# Mutating a minibinder against an antirepressor domain

The target is an antirepressor protein C-terminal domain-containing protein, or possibly one domain of it. Its binding site is a patch of strands and loops where charged side chains lie among tyrosine and proline rings.

Target sequence: MTTMARILQRPELPAHLTELAGDYPVSEAARLLSLDPAINIGRDQLFEAMADEDWITRGRDQRWHAYPESVTLGYLALRPGGEYETPYGVTKERPQIIHLTAAGIGEMHYRLGGSQQLALT

Starting minibinder, 69 residues: MSRRELALAIYKELDKLYDELGGNASWEMFDVLEDLEDVIIKGKPYSHKTIDGMKKHFLELYEEAKAAQ

This is the structural model for those sequences.
């Protein structure tokens, strides 16, 4: 566990979340969150949960877009989508891919009512 | 007709079709609208042929989306 992970803890997280580092695709974040028996969430449901928390919004382009604040706060990271060429000869970049950081997964676990390890016995 | 005038005329037509499809529209169709906007707003130097190709591609996607409804 890094010093940064300790600073970001709210209630005590389950062990499988305290050792996370870097960032994860939304589908993998949903799987990791769902290892907690109190949480049953799939990829699409996690997108909706992030939208409900004002981390992301739906664009006119039929895609999710991260609010800049969510990236600045360290909950989300944006990965390059890669290049493609249109049939009319224009090279474009695919939309950026939203990932959840370790901090974002921890925060979403708290917001979804995830299990806590109590300090008392 | 200038490239900007052509792109604007095409954009107006395609933007209406995009809105008509609503949730059945694709991100590839929106990308065409953005490429047209790049000509109109940013002055990107795409040829008339390329701009016409944008329209053709969008209309092909539009017909596919309508057929899938």
């Amino acid at each position: 566990m890094t010093t940064m992970a300790r600073i970001l803890q709210r209630p005590e997280l389950p062990a499988h979340l305290t050792e996370l580092a870097g960032d994860y695709p939304v589908s993998e974040a949903a799987r990791l969150l769902s290892l907690d028996p109190a949480i049953n969430i799939g990829r699409d449901q996690l997108f909706e949960a992030m939208a409900d928390e004002d981390w992301i919004t739906r664009g006119r382009d039929q895609r999710w877009h991260a609010y800049p604040e969510s990236v600045t706060l360290g909950y989300l990271a944006l990965r390059p989508g890669g290049e493609y060429e249109t049939p009319y000869g224009v090279t474009k970049e695919r939309p950026q891919i939203i990932h959840l950081t370790a901090a974002g997964i921890g925060e979403m676990h708290y917001r979804l009512g995830g299990s806590q390890q109590l300090a008392l016995t | 007709m200038s490239r900007r005038e052509l792109a604007l005329a095409i954009y107006k037509e395609l933007d209406k079709l995009y809105d008509e499809l609503g949730g059945n529209a694709s991100w590839e169709m929106f990308d065409v609208l953005e490429d047209l906007e790049d000509v109109i707003i940013k002055g990107k130097p795409y040829s008339h042929k390329t701009i016409d190709g944008m329209k053709k591609h969008f209309l092909e996607l539009y017909e596919e989306a309508k057929a899938a409804q």

Every residue named here with a number of 60 or above is the target's; the others are the binder's. At the start, binder residues D15, Y18, D19, G22 and F30 meet the target's R60–Q62 stretch, and W27 rests against R63 and Y84. D31 and D35 reach K92, Y46 touches V90, and V32, M54 and H57 gather around Y88.

Nothing here is measured in a lab: structures and outcomes alike are computed. Each trial mutates the best design so far, called the reference, which is initially the starting design.

## Trial 1

Is the H57T variant predicted to bind more strongly or more weakly than the reference?

Prediction: Neither, about on par. Threonine in helix 3 keeps histidine's contacts with target P87 and Y88, and binder T50 joins in at Y88. A ring seems unnecessary for these contacts. The reference stays.

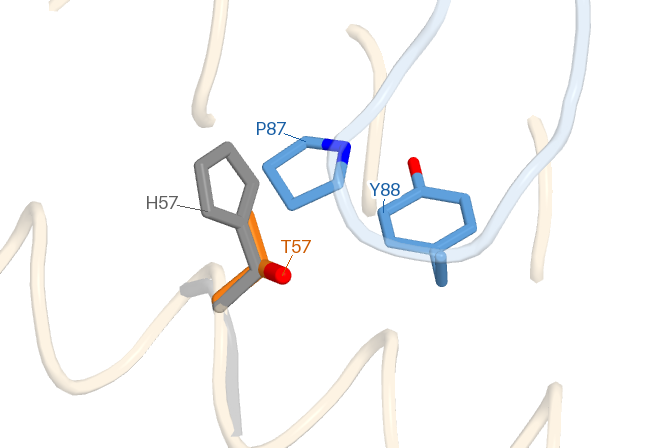
H57T beside target P87 and Y88, with the old side chain gray, the new one orange and target residues blue. Only one of the repeated predictions is pictured each time, with dashes for its possible hydrogen bonds; the text goes by what most predictions agree on, which may be fewer bonds.

## Trial 2

Weaker or stronger in the model: the binder with W27Q and H57I?

Prediction: Much weaker. The variant has no reliable bound pose. Losing the broad W27 ring from target R63 and Y84 is a plausible cause, though H57I may contribute.

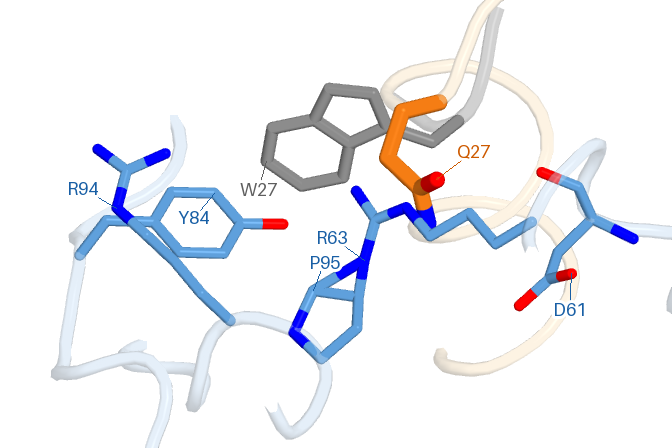
W27Q, overlaid on the reference pose, near target R63 and Y84.

## Trial 3

How does the variant with M29I and F30Y compare with the reference in predicted affinity?

Prediction: It falls far short. In the reference, F30 lies against target R60 and D61, while M29 makes no lasting contact. The variant cannot be placed with confidence, so contacts do not reveal which mutation hurts.

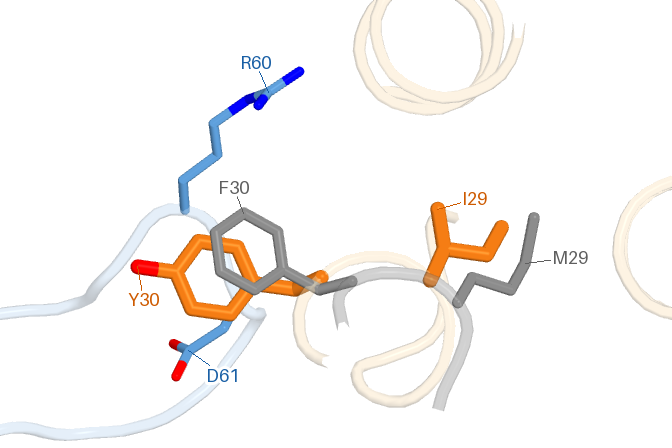
M29I and F30Y, overlaid on the reference pose, with target R60 and D61.

## Trial 4

Is W27Y expected to weaken binding?

Prediction: Not weaker, just about equivalent. Tyrosine keeps the contact with target R63 but gives up Y84. Flat rings pair well with arginine, which may be why another aromatic serves. The reference keeps W27.

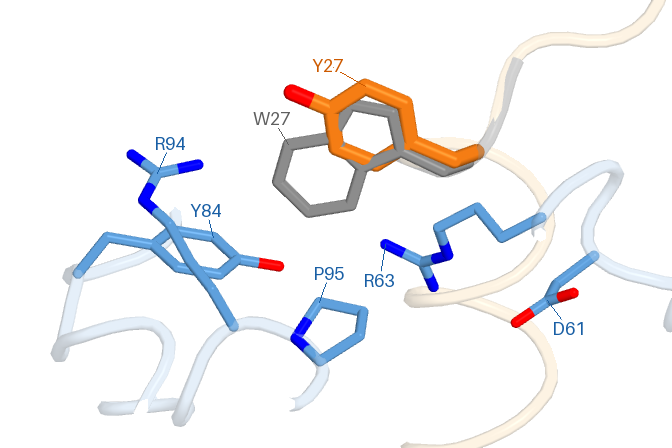
W27Y near target R63, Y84, R94 and P95.

## Trial 5

Do D31T and D35E give the target a stronger predicted partner?

Prediction: No, a comparable one. The hydrogen bonds from D31 to target Y84 and from D35 to Y88 disappear, as does V32's contact with Y88. Both new residues still touch K92, and E35 preserves the salt bridge, which may matter more. Neither mutation is kept.

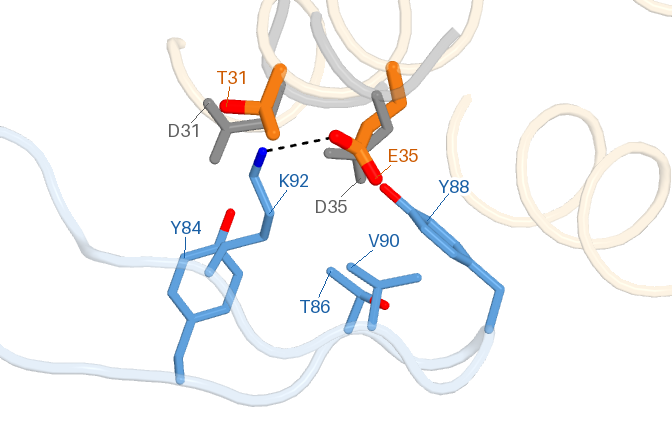
D31T and D35E with target Y84, Y88 and K92.

## Trial 6

Which label fits F30R with D35Q: beneficial, detrimental or neutral?

Prediction: Strongly detrimental. No dependable complex emerges. Charge offers a likely reason: F30R puts a positive side chain near target R60, while D35Q removes the negative partner of K92.

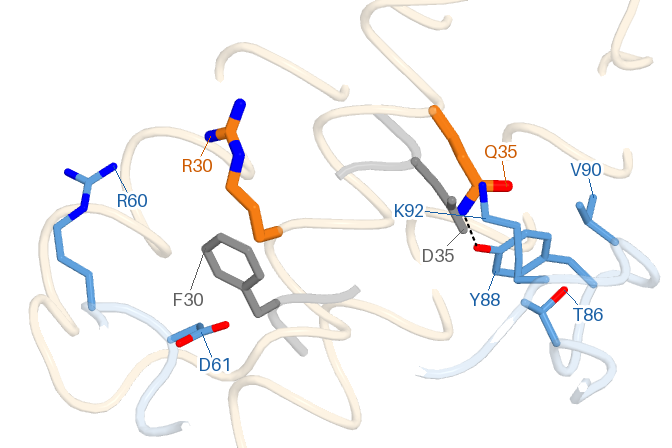
F30R and D35Q with target R60, D61, Y88 and K92.

## Trial 7

Is the variant with Y18N and D35Y modelled as a stronger or weaker binder?

Prediction: Far weaker. Its pose is uncertain. In the reference, Y18 lies along target R60 and hydrogen-bonds to its backbone, while D35 holds Y88 and K92, so the pair probably disturbs both ends of the site.

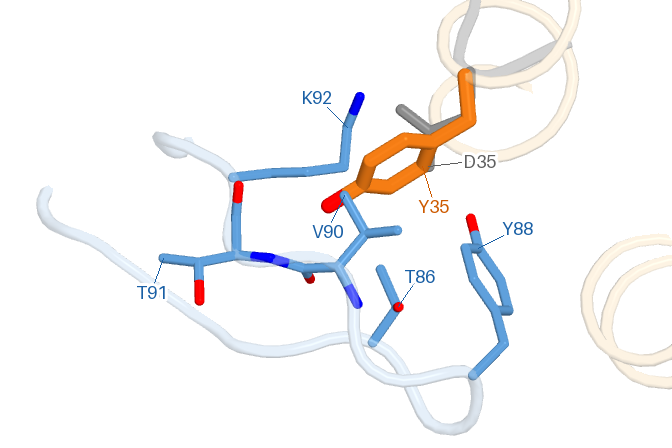
D35Y, overlaid on the reference pose, near target Y88 and K92.

## Trial 8

Weaker or stronger, as computed: the binder with Y18E and W27I?

Prediction: Much weaker. No trustworthy pose results. The rings that meet target R60, R63 and Y84 are gone, and glutamate and isoleucine presumably cannot replace their flat surfaces.

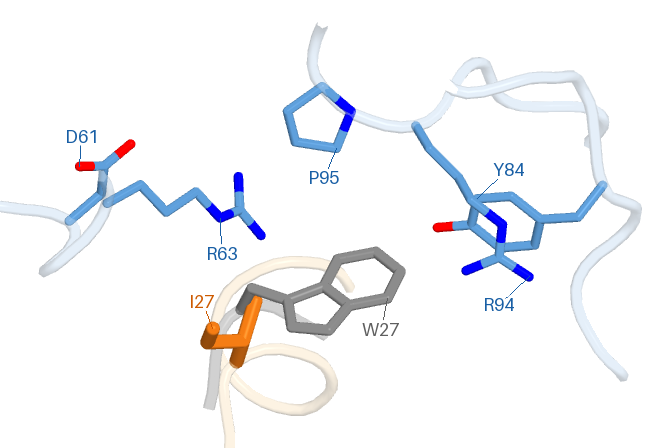
W27I near target D61, R63 and Y84.

## Trial 9

How does predicted affinity change with D35L and M54V?

Prediction: It falls below the reference. Leucine cannot form D35's salt bridge to target K92 or its hydrogen bond to Y88, and valine may be too short to reach Y88 as M54 does. Without a reliable pose, both explanations are tentative.

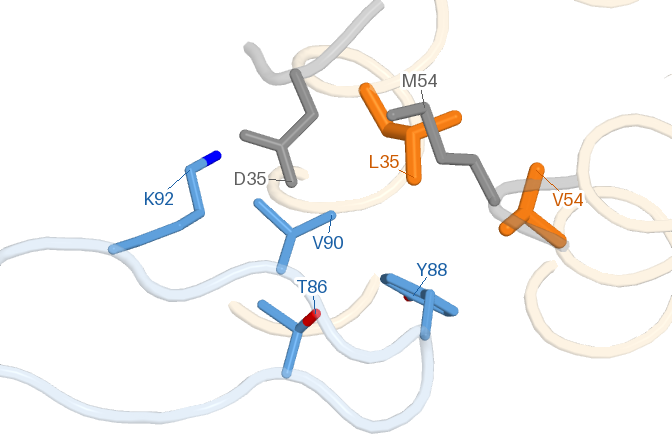
D35L and M54V with target Y88, V90 and K92.

## Trial 10

Are Y18L and F30Y expected to make a weaker binder?

Prediction: Yes, a weaker one. Y30 keeps phenylalanine's contacts with target R60 and D61 and adds a hydrogen bond to R60. L18, however, loses tyrosine's hold on R60, which appears to outweigh that addition.

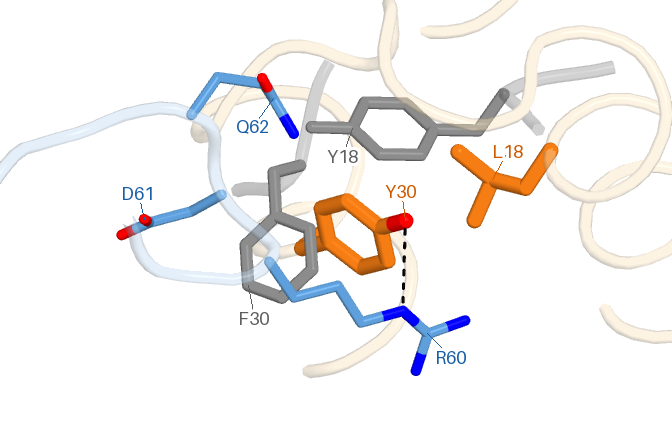
Y18L and F30Y with target R60, D61 and Q62.

## Trial 11

Do W27V and D35E give the target a stronger partner in the model?

Prediction: No, a weaker one. The bound arrangement is unresolved. Since D35E is tolerated alongside D31T in trial 5, suspicion falls on valine, probably too small to span target R63 and Y84.

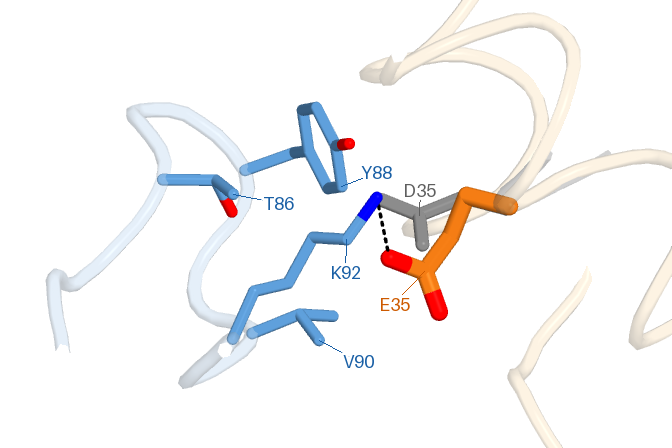
D35E near target Y88, V90 and K92.

## Trial 12

Beneficial, detrimental or neutral: L33Y with D35E?

Prediction: Strongly detrimental. L33 only grazes target R60, and the variant finds no convincing pose. A bulky tyrosine may crowd the interface or the binder's own helices, although its effect is not isolated.

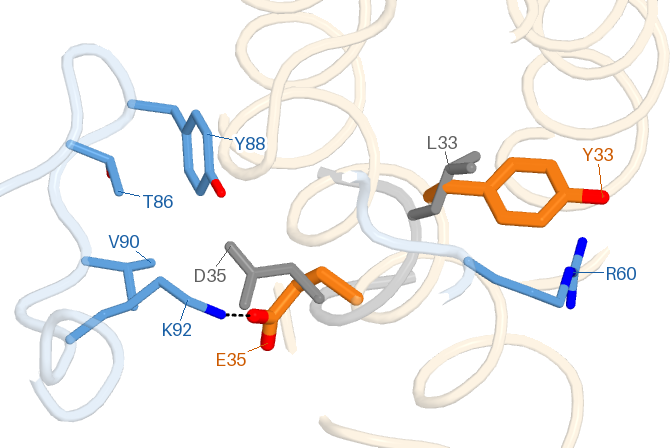
L33Y and D35E with target R60, Y88 and K92.

## Trial 13

Is the variant with F30W and H57W predicted to be a stronger or weaker binder?

Prediction: Much stronger. The tryptophans keep their predecessors' partners: target R60 and D61 for W30, P87 and Y88 for W57. Elsewhere, Y18 gains a hydrogen bond to Q62, A25 settles against Q62, and D31 forms a salt bridge with R63. Larger rings may seat the binder more snugly, but the credit belongs to the pair. Both enter the reference.

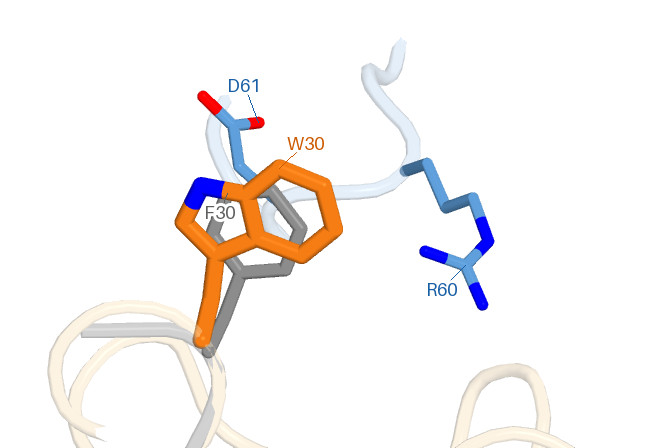
F30W beside target R60 and D61.

## Trial 14

Weaker or stronger in the model: the binder with A25Y?

Prediction: Much weaker. This loop residue still touches target Q62 and adds hydrogen bonds to it and to the R60 backbone. Yet Y18 and G22 lose their hydrogen bonds to Q62, and D31 loses its bridge to R63. Tyrosine seems to displace a network that alanine leaves room for.

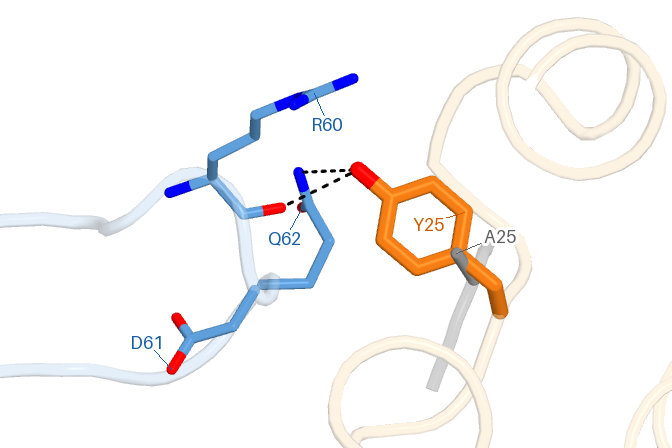
A25Y with target R60, D61 and Q62.

## Trial 15

How does the variant with D15G and E34H compare in computed affinity?

Prediction: It falls far short of the reference. The salt bridges from D15 to target R60 and from E34 to K92 vanish. D31 switches its bridge from R63 to K92, and D35 no longer rests against Y88. Glycine may also destabilize helix 1.

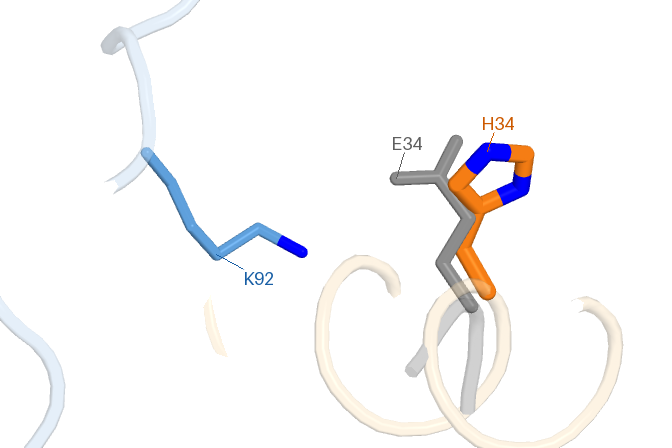
E34H near target K92.

## Trial 16

Are S26L and W27T expected to weaken binding?

Prediction: Yes. L26 loses serine's faint contact with target Q62. In this reference W27 covers Y84, R94 and P95, whereas T27 meets Q62 and R63 instead. D31 gains packing against Y84, but Y18 loses its hydrogen bond to Q62. The missing ring is again a likely cost.

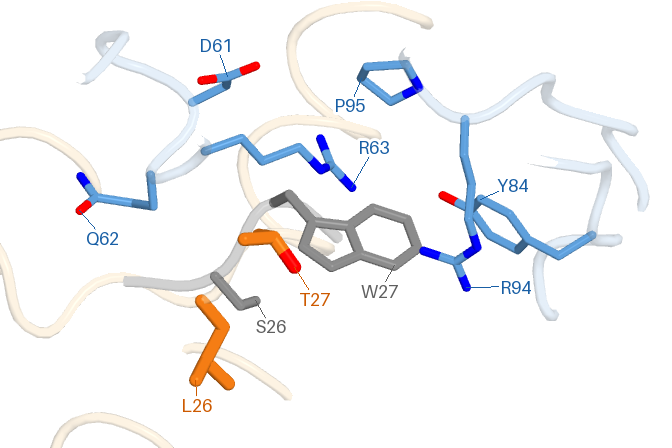
S26L and W27T with target Q62, R63, Y84, R94 and P95.

## Trial 17

Does I41A give the target a stronger predicted partner?

Prediction: Yes, a stronger one. Neither side chain at this helix 2 position steadily touches the target, although W27 gains a contact with Q62. The effect is presumably indirect, and the contacts do not really explain it. I41A joins the reference.

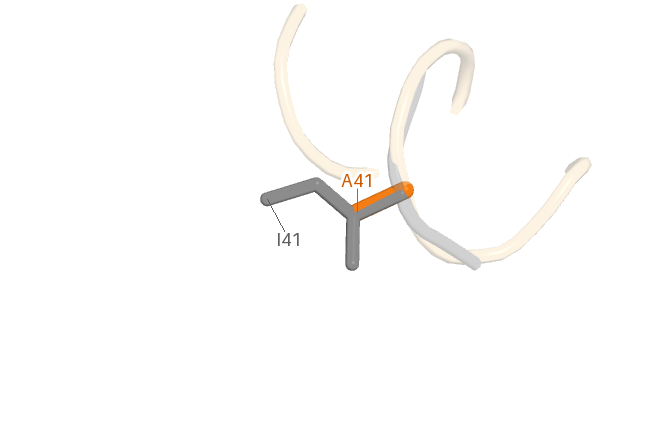
I41A, with no target residue close enough to be drawn.

## Trial 18

Which label fits V32S with E34R: beneficial, detrimental or neutral?

Prediction: Beneficial. S32 only brushes target Y88, where valine packs, and R34 gives up the salt bridge to K92. D31 also loses its bonds to R63 and Y84. In exchange, E28 lies against Y84 and forms a salt bridge with R94, while W27 trades Q62 for D61. Helix 2 may be settling into a better position, though neither mutation can be credited alone. Both are carried forward.

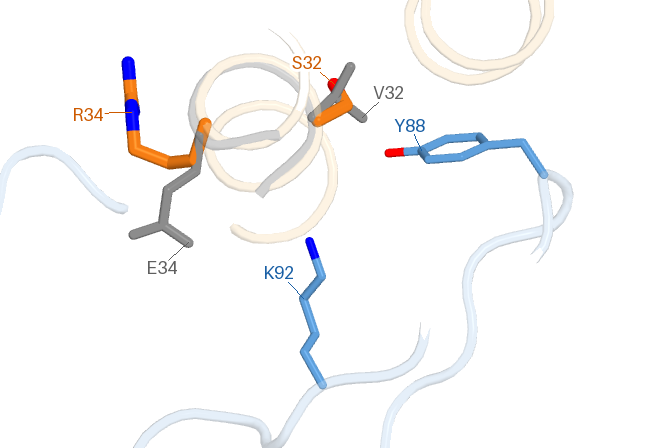
V32S and E34R with target Y88 and K92.

## Trial 19

Is the variant with W27V and D35Y modelled as a stronger or weaker binder?

Prediction: Far weaker. It has no reliable pose. In the reference, W27 nests among target D61, R63, Y84, R94 and P95, and D35 bonds to Y88 and K92. Removing both the ring and the charge probably costs two anchors.

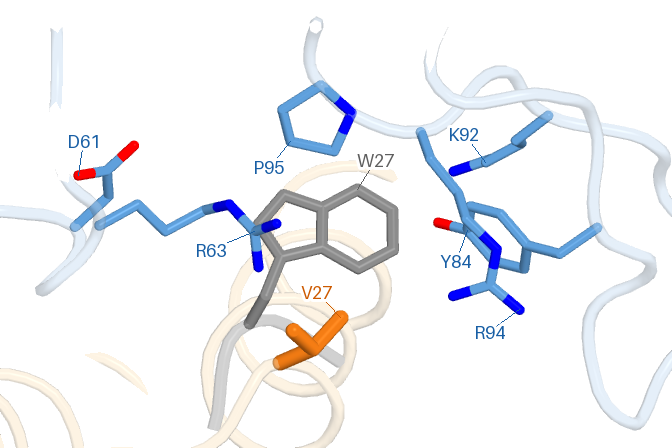
W27V among target D61, R63, Y84, R94 and P95.

## What the target wants

The best design is the reference from trial 18. It carries F30W, V32S, E34R, I41A and H57W, and is predicted to bind far better than the start, with a confidently modelled interface.

Final sequence: MSRRELALAIYKELDKLYDELGGNASWEMWDSLRDLEDVIAKGKPYSHKTIDGMKKWFLELYEEAKAAQ

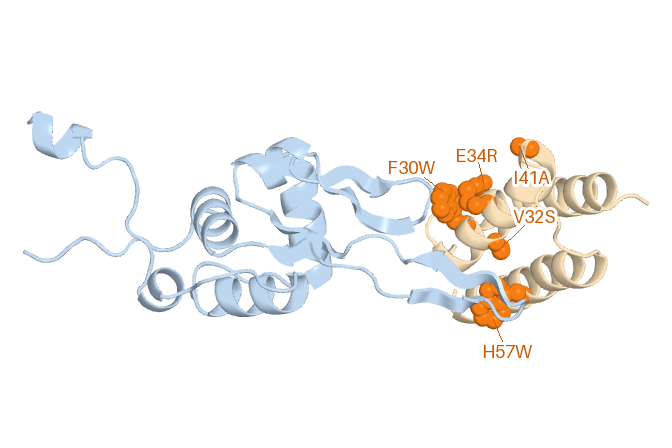
The final complex, with the target pale blue, the binder pale orange and side chains that differ from the start as orange spheres.

The predictions favor aromatic rings spread across the site. Binder position 27 suits tryptophan or, in the starting design, tyrosine; every variant without a ring there fares worse, though each carries a second mutation. Tryptophans at 30 and 57 are favored as a pair, with W30 finally against target D61 and W57 against P87 and Y88, hydrogen-bonded to Y84. Binder T50 and M54 complete the packing around Y88, and Y46 covers V90.

Around target Q62, the predictions favor tyrosine at 18, a small residue at 25 and an undisturbed backbone hydrogen bond from G22. Acidic side chains suit the target's positive charges: D31 and D35 pair with K92, and E28 with R94. Threonine at 31 with glutamate at 35 is tolerated in the starting design. Not every salt bridge is needed, since the best design lacks those from positions 15, 19 and 34.

The changes to avoid, by these predictions, are bulk at 25 and probably 33, loss of the rings at 18, 27 or 30, and loss of the acid at 35, though most of that evidence comes from paired mutations. Judge each mutation across the whole interface: A25Y adds hydrogen bonds of its own yet lowers predicted binding, while I41A raises it without any steady contact.